Client: How does a small helical binder grip a surface that mixes greasy side chains with exposed acids? That is the problem posed by this site on a bacterial MmcB family DNA repair protein.

The target sequence is: MDLRTSDPAAAAPADSSEAGGRALRVARGVCRFLAARGYSTLTEFPVGKGRRVDVIGLNREQRFVIVEIKTTLADFRGDAKWPDYLPWCDAYYFAVPDGFPADILPADQGLLVADAFDAAAIREAPERTMNATRRRTQILKFALAAGQRLQQALDPAPAERWNGRS

The starting minibinder is: MTREERYREWAEAGERVLAEARAAKGDPSFDVEAAYRRAVSSEPDPNFEALLRILKRSYEEIQ

This is the structural model for those sequences.
């Protein structure tokens, strides 16, 4: 079976869904792939109203890449709105684990195969150009989000460490 | 050959390599990565090496 494990031998299994765990693992490999291509990355980045992309990258040429992760057939079937992300990037990829039936994904965008450690480009994304005003605004938003997340990672809010004596 | 065609070639070769590995019955001298490299005609590059690492890990997970 996929990444869902039935082995309880580790410490108590995490309470996350198996699909969520696979998506996090794929995202890690995707971020490594993008970093090697000169991108700084964020996960779960908001674009437009009420939407978040799985991975977004920004490079020194001010180009954005978006990567949307699909780990199950349900992920694929339920996503009729993926084109709404295209105005927010210069390149768009789907990323899937090995063994995913990738032929059912739209063939006109990029495709990565990834796991927790690596990603490989199976098909390069077509190039496009974001609207210039949107690019400028999104660069600021990316920078602010990156700084806020870095501060939280280095100095987490004490309120998250409420008295767990309960 | 496009990268997508290379991926399909590698996936098909992988099924054959996996069958060979099962037939080898855990022979510690069987090198799945070498078998993969022999089974495909594509020239290596960093993208190919990353894909091989991914496929090898997938093989190890089903062992």
């Amino acid at each position: 079976m996929d990444l869902r494990t039935s082995d309880p031998a580790a410490a108590a299994p995490a309470d996350s869904s198996e699909a969520g765990g696979r998506a996090l693992r794929v995202a890690r490999g995707v971020c490594r792939f993008l970093a090697a291509r000169g991108y700084s990355t964020l996960t779960e980045f908001p674009v437009g109203k009420g939407r978040r992309v799985d991975v977004i990258g920004l490079n020194r040429e001010q180009r954005f890449v978006i990567v949307e992760i699909k780990t199950t057939l349900a992920d694929f079937r339920g996503d009729a709105k993926w084109p709404d992300y295209l105005p927010w990037c210069d390149a768009y990829y789907f990323a899937v684990p090995d063994g995913f039936p990738a032929d059912i994904l739209p063939a006109d965008q990029g495709l990565l195969v990834a796991d927790a450690f690596d990603a490989a480009a199976i098909r390069e994304a077509p190039e496009r150009t974001m609207n210039a005003t949107r690019r400028r605004t999104q660069i600021l938003k990316f920078a602010l989000a990156a700084g806020q997340r870095l501060q939280q990672a280095l100095d987490p809010a004490p309120a998250e460490r409420w008295n767990g004596r309960s | 050959m496009t990268r997508e065609e290379r991926y399909r070639e590698w996936a098909e070769a992988g099924e054959r390599v996996l069958a060979e590995a099962r037939a080898a019955k855990g022979d510690p001298s069987f090198d799945v990565e070498a078998a993969y490299r022999r089974a495909v005609s594509s020239e290596p590059d960093p993208n190919f090496e990353a894909l091989l690492r991914i496929l090898k890990r997938s093989y190890e997970e089903i062992q």

Consultant: It must cover the nonpolar patch without stranding charges away from water. Initially, binder Y7, L51 and I54 cover target residues including V113, A120 and I122, while binder R53 and R57 meet the acidic D115/D118 edge. All structures and outcomes here are computed predictions rather than laboratory measurements.

Client: What happens with I54→L and R57→H in helix 3?

Consultant: Predicted binding is reduced, and the mutant has no reliable placement. I54 lay across the target's V113–D115 stretch, while R57 formed salt bridges with D115 and D118. Histidine is shorter and mostly neutral, and leucine branches differently, so either could be responsible.

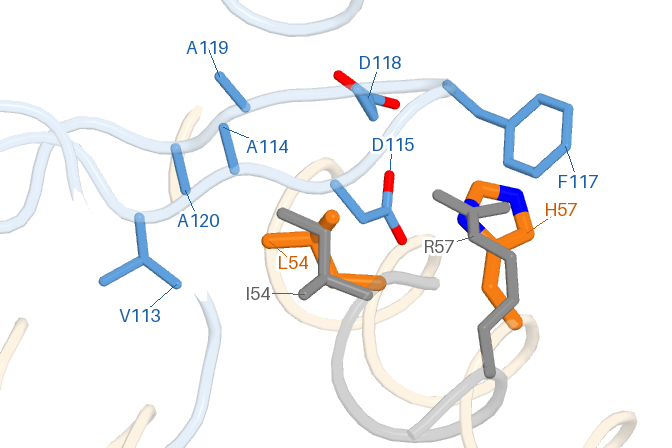
I54→L and R57→H near target V113, D115 and D118, with old side chains gray, new ones orange and target residues blue. Throughout, dashed lines are the polar contacts of just the one model drawn; the text follows the consensus of the predictions, so the two can differ.

Client: And N47→A with S58→R, in the same helix?

Consultant: This mutant is expected to be a stronger binder and becomes the running best. A47 gives up asparagine's hydrogen bond to the target's A121 backbone, but R58 forms a salt bridge with target D98, which serine only grazed. Binder R8 also pairs with target D103. The added charge pairing plausibly helps, though neither mutation is isolated.

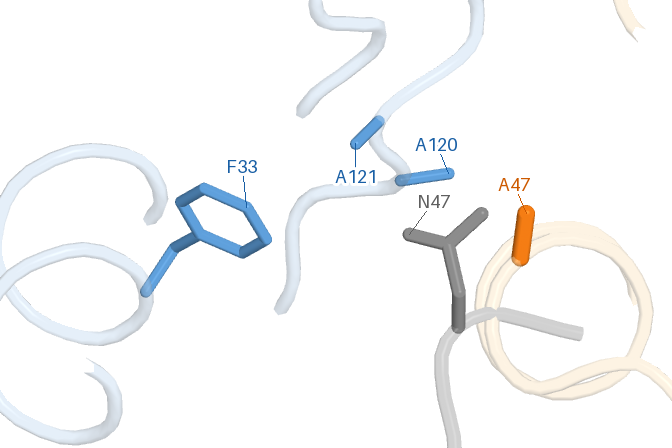
N47→A beside target A120 and A121.

Client: What about R57→I on that new design?

Consultant: Predicted binding is sharply reduced, with no dependable pose. Arginine rested against target F117 while pairing with D115 and D118. A short, branched hydrocarbon offers those acids nothing.

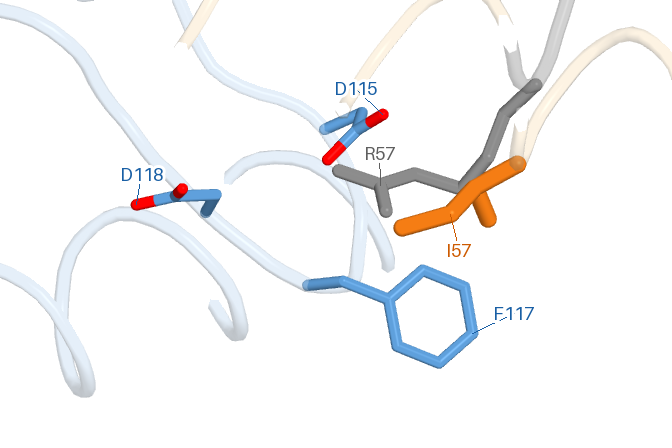
R57→I with target D115, F117 and D118.

Client: How does R57→M compare with the running best?

Consultant: It is expected to be a weaker binder. Methionine keeps the F117 contact but loses the salt bridges, suggesting that a long, flexible chain does only part of arginine's job.

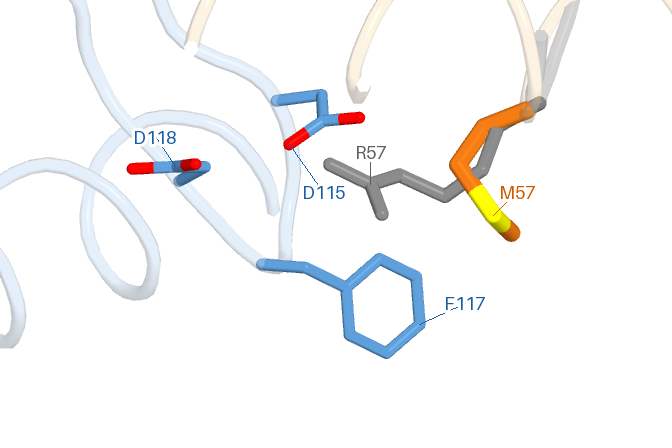
R57→M with target D115, F117 and D118.

Client: What does A47→D do?

Consultant: Predicted binding is essentially unchanged, so A47 stays. Aspartate sits more closely against target A120 and A121 and restores the backbone hydrogen bond. That bond apparently brings little net benefit.

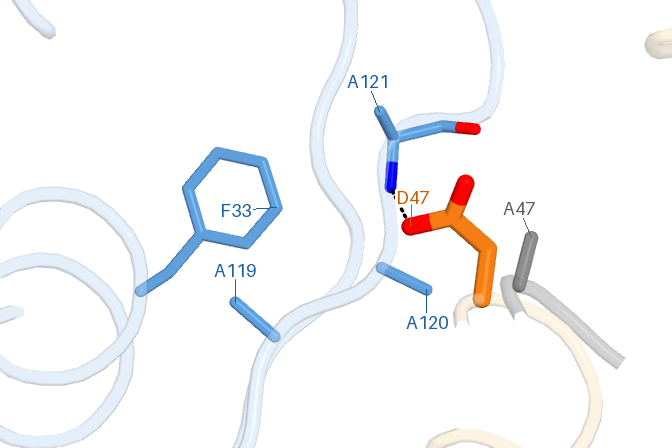
A47→D next to target A120 and A121.

Client: Suppose E4→D in helix 1 accompanies R57→K?

Consultant: Predicted binding is greatly reduced, and the docking becomes uncertain. E4 paired with target R123, and R57 with D115 and D118. Both charges survive on shorter side chains, so reach or hydrogen-bond geometry may matter at either position.

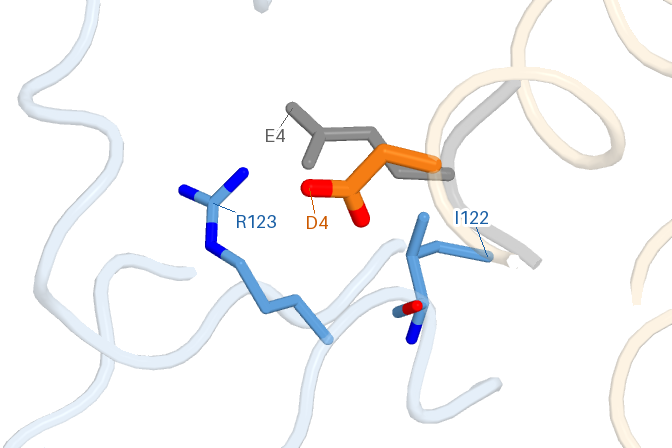
E4→D near target I122 and R123, with the mutant laid onto the earlier design's pose.

Client: And A50→S with R53→Y in helix 3?

Consultant: Predicted binding holds about level, and neither is kept. S50 stays against target A120 and adds a hydrogen bond to D118. Y53 makes no lasting contact, and both R53's and R57's salt bridges to D118 disappear. Serine may compensate, or those bridges may be dispensable.

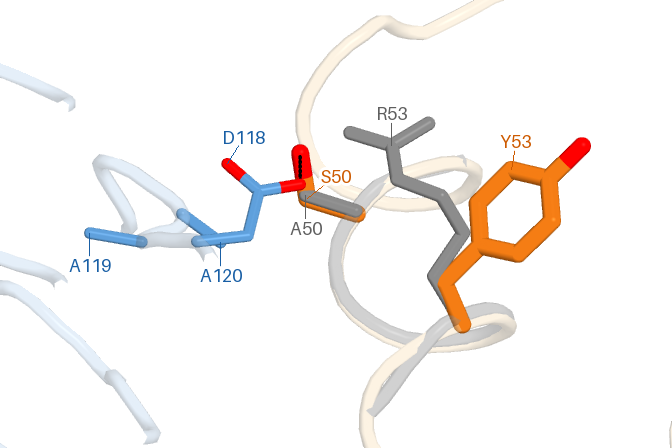
A50→S and R53→Y around target D118 and A120.

Client: What comes of R3→P, at the start of helix 1?

Consultant: Predicted binding is improved, making this the running best. Arginine hydrogen-bonded to the target's A121 backbone and touched I122, whereas proline only brushes I122 and R123. R57 also loses its D118 bridge. The contacts don't explain the gain, though proline often suits a helix's first turn.

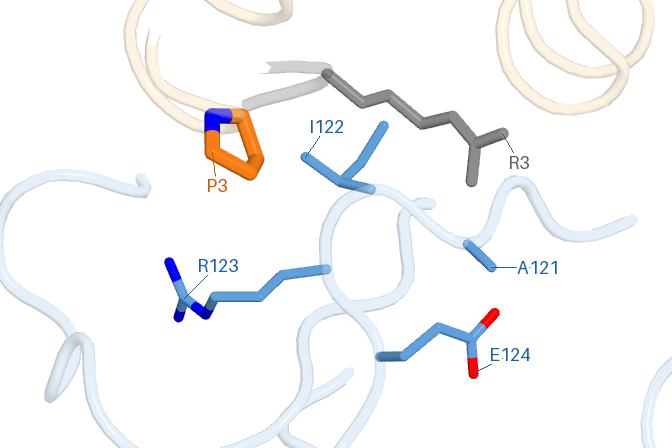
R3→P near target A121, I122 and R123.

Client: How about E4→W with R57→K?

Consultant: A much weaker binder is expected, with no trustworthy pose. E4 had bridged to target R123, and R57 to D115. Tryptophan is bulky and uncharged, while lysine lacks arginine's flat, multidentate head. Both lysine mutants fare badly, casting suspicion on K57, but both also alter position 4.

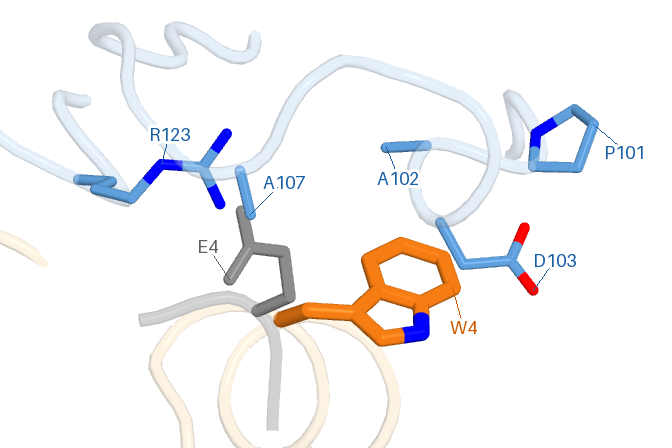
E4→W near target A102, D103 and R123.

Client: What about R38→E in helix 2?

Consultant: Predicted binding stays about the same, and R38 is retained. Neither side chain has a stable target contact, which probably explains why reversing the charge is tolerated. R57 regains its D118 bridge without evident benefit.

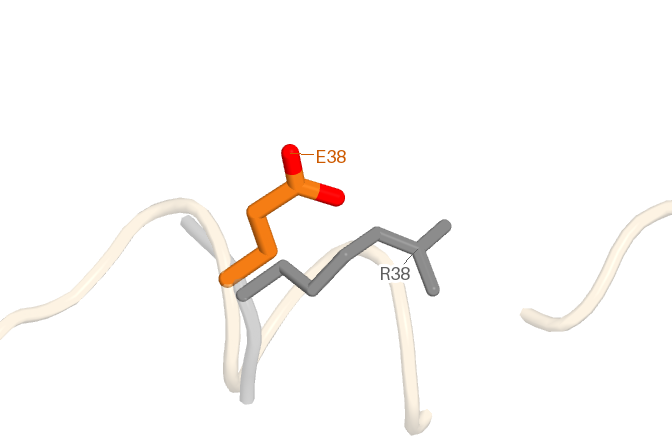
R38→E, with no target residue close enough to be drawn.

Client: And A47→W with L51→I in helix 3?

Consultant: Predicted binding is heavily reduced, and no convincing complex emerges. A47 skimmed target A120 and A121, while L51 nestled against V113, A120 and I122. Tryptophan may crowd the surface, or isoleucine's branching may spoil leucine's fit.

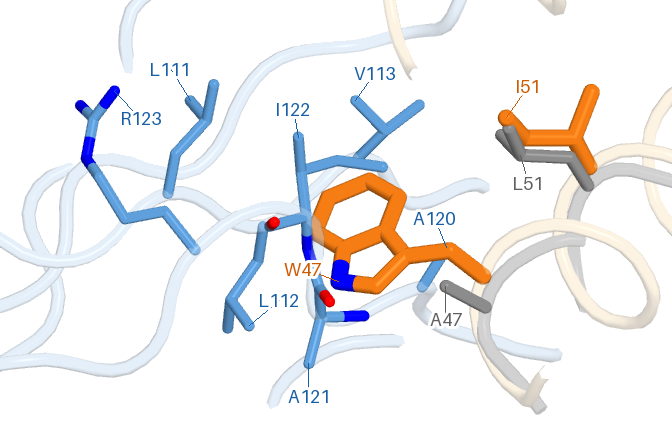
A47→W and L51→I near target V113, A120, A121 and I122, with the mutant laid onto the earlier design's pose.

Client: What follows from Y7→L in helix 1 plus R53→K?

Consultant: This mutant is expected to be a far weaker binder. Tyrosine hydrogen-bonded to target D98 and covered V113 and I122; leucine keeps only I122. K53 also loses arginine's D118 bridge. Since the earlier Y53 mutant tolerated losing that bridge, I suspect position 7, although that mutant had S50 to compensate.

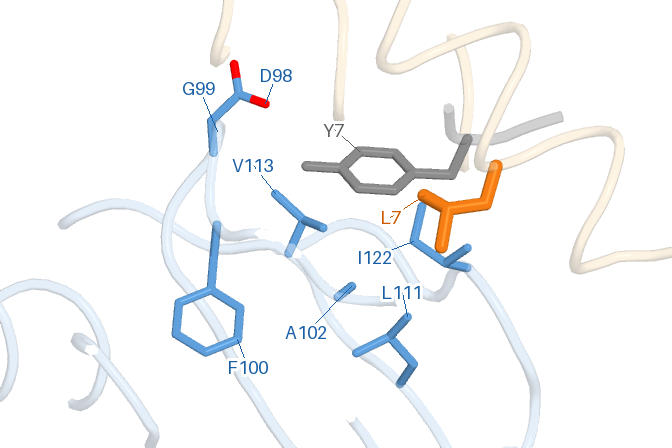
Y7→L among target D98, V113 and I122.

Client: What does I62→P do, at the end of helix 3?

Consultant: Predicted binding is reduced. Neither residue steadily touches the target, so direct contacts offer no explanation. Proline lacks a backbone NH and may fray the end of this binding helix.

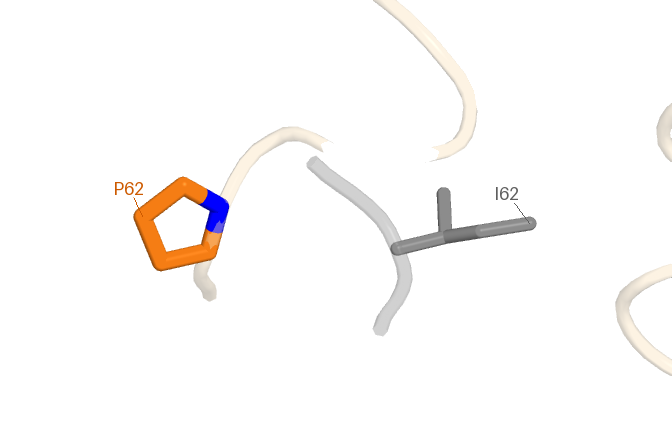
I62→P, with the old binder laid onto the new pose and no target residue close enough to be drawn.

Client: And E4→I with A11→S, both in helix 1?

Consultant: Predicted binding is improved, and this becomes the running best. Position 4 trades its salt bridge with target R123 for nonpolar contact with A102. S11 lightly approaches D98 and G99, where alanine had no steady contact, and Y7 gains a hydrogen bond to G99's backbone. Helix 1 may sit better, but the credit cannot be divided.

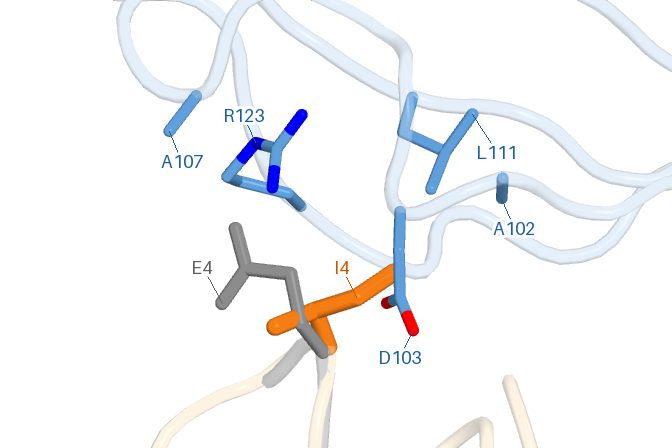
E4→I near target A102, D103 and R123.

Client: What about S42→R, in a loop, with I62→P?

Consultant: Predicted binding is steeply reduced. Neither position engages the target before or after. P62 was already unfavorable alone, and R42 may add a cost within the binder, but contacts don't account for it.

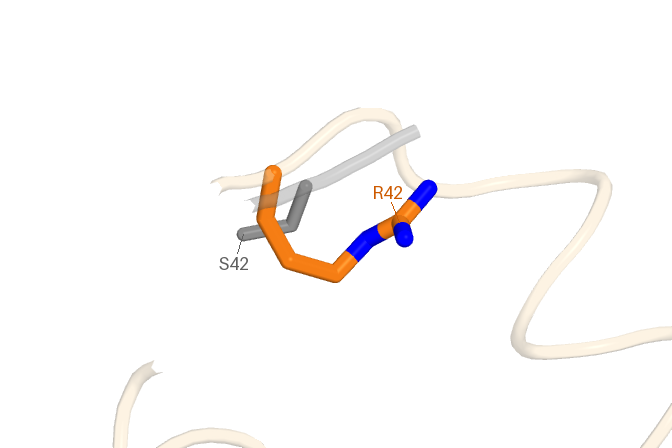
S42→R, with no target residue close enough to be drawn.

Client: And K56→L with I62→P, both in helix 3?

Consultant: A weaker binder is expected. Again, neither position has lasting target contact, old or new. P62 could explain the drop, leaving leucine's own effect unclear.

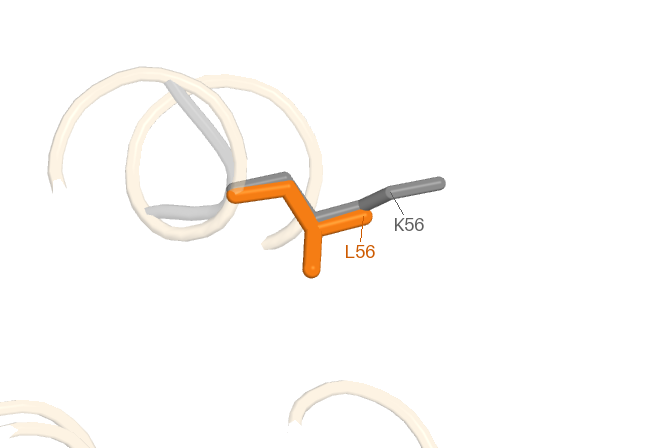
K56→L, with no target residue close enough to be drawn.

Client: Which design comes out best overall?

Consultant: The one carrying R3→P, E4→I, A11→S, N47→A and S58→R. Its modelled interface is confident, and predicted binding is greatly improved over the start.

Its sequence is: MTPIERYREWSEAGERVLAEARAAKGDPSFDVEAAYRRAVSSEPDPAFEALLRILKRRYEEIQ

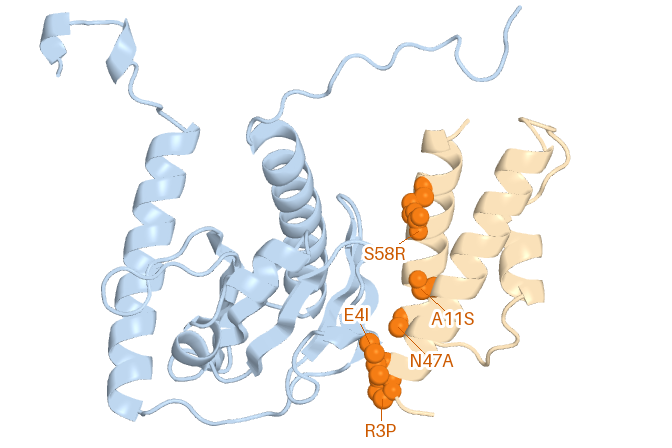
The whole final complex, with the target pale blue, the binder pale orange and side chains that differ from the start as orange spheres.

Client: So what does this target want from a binder?

Consultant: The predictions favor a fitted nonpolar center bordered by arginines. Binder Y7 and L51 cover target V113 and I122, with tyrosine's hydroxyl suited to the D98/G99 loop. I54 lies against target A114 and D115, and I4 against A102, though these preferences come from paired mutations.

The clearest requirement is arginine at binder position 57, pairing with target D115 while resting on F117. Binder R58 and R8 meet target D98 and D103. Proline suits position 3, while R53's bridge to D118 looks more negotiable and position 47 accepts alanine or aspartate.

The predictions argue against nonpolar replacements for R57 and against proline at 62. Less certainly, they discourage lysine or histidine at 57, leucine at 7, and combining tryptophan at 47 with isoleucine at 51.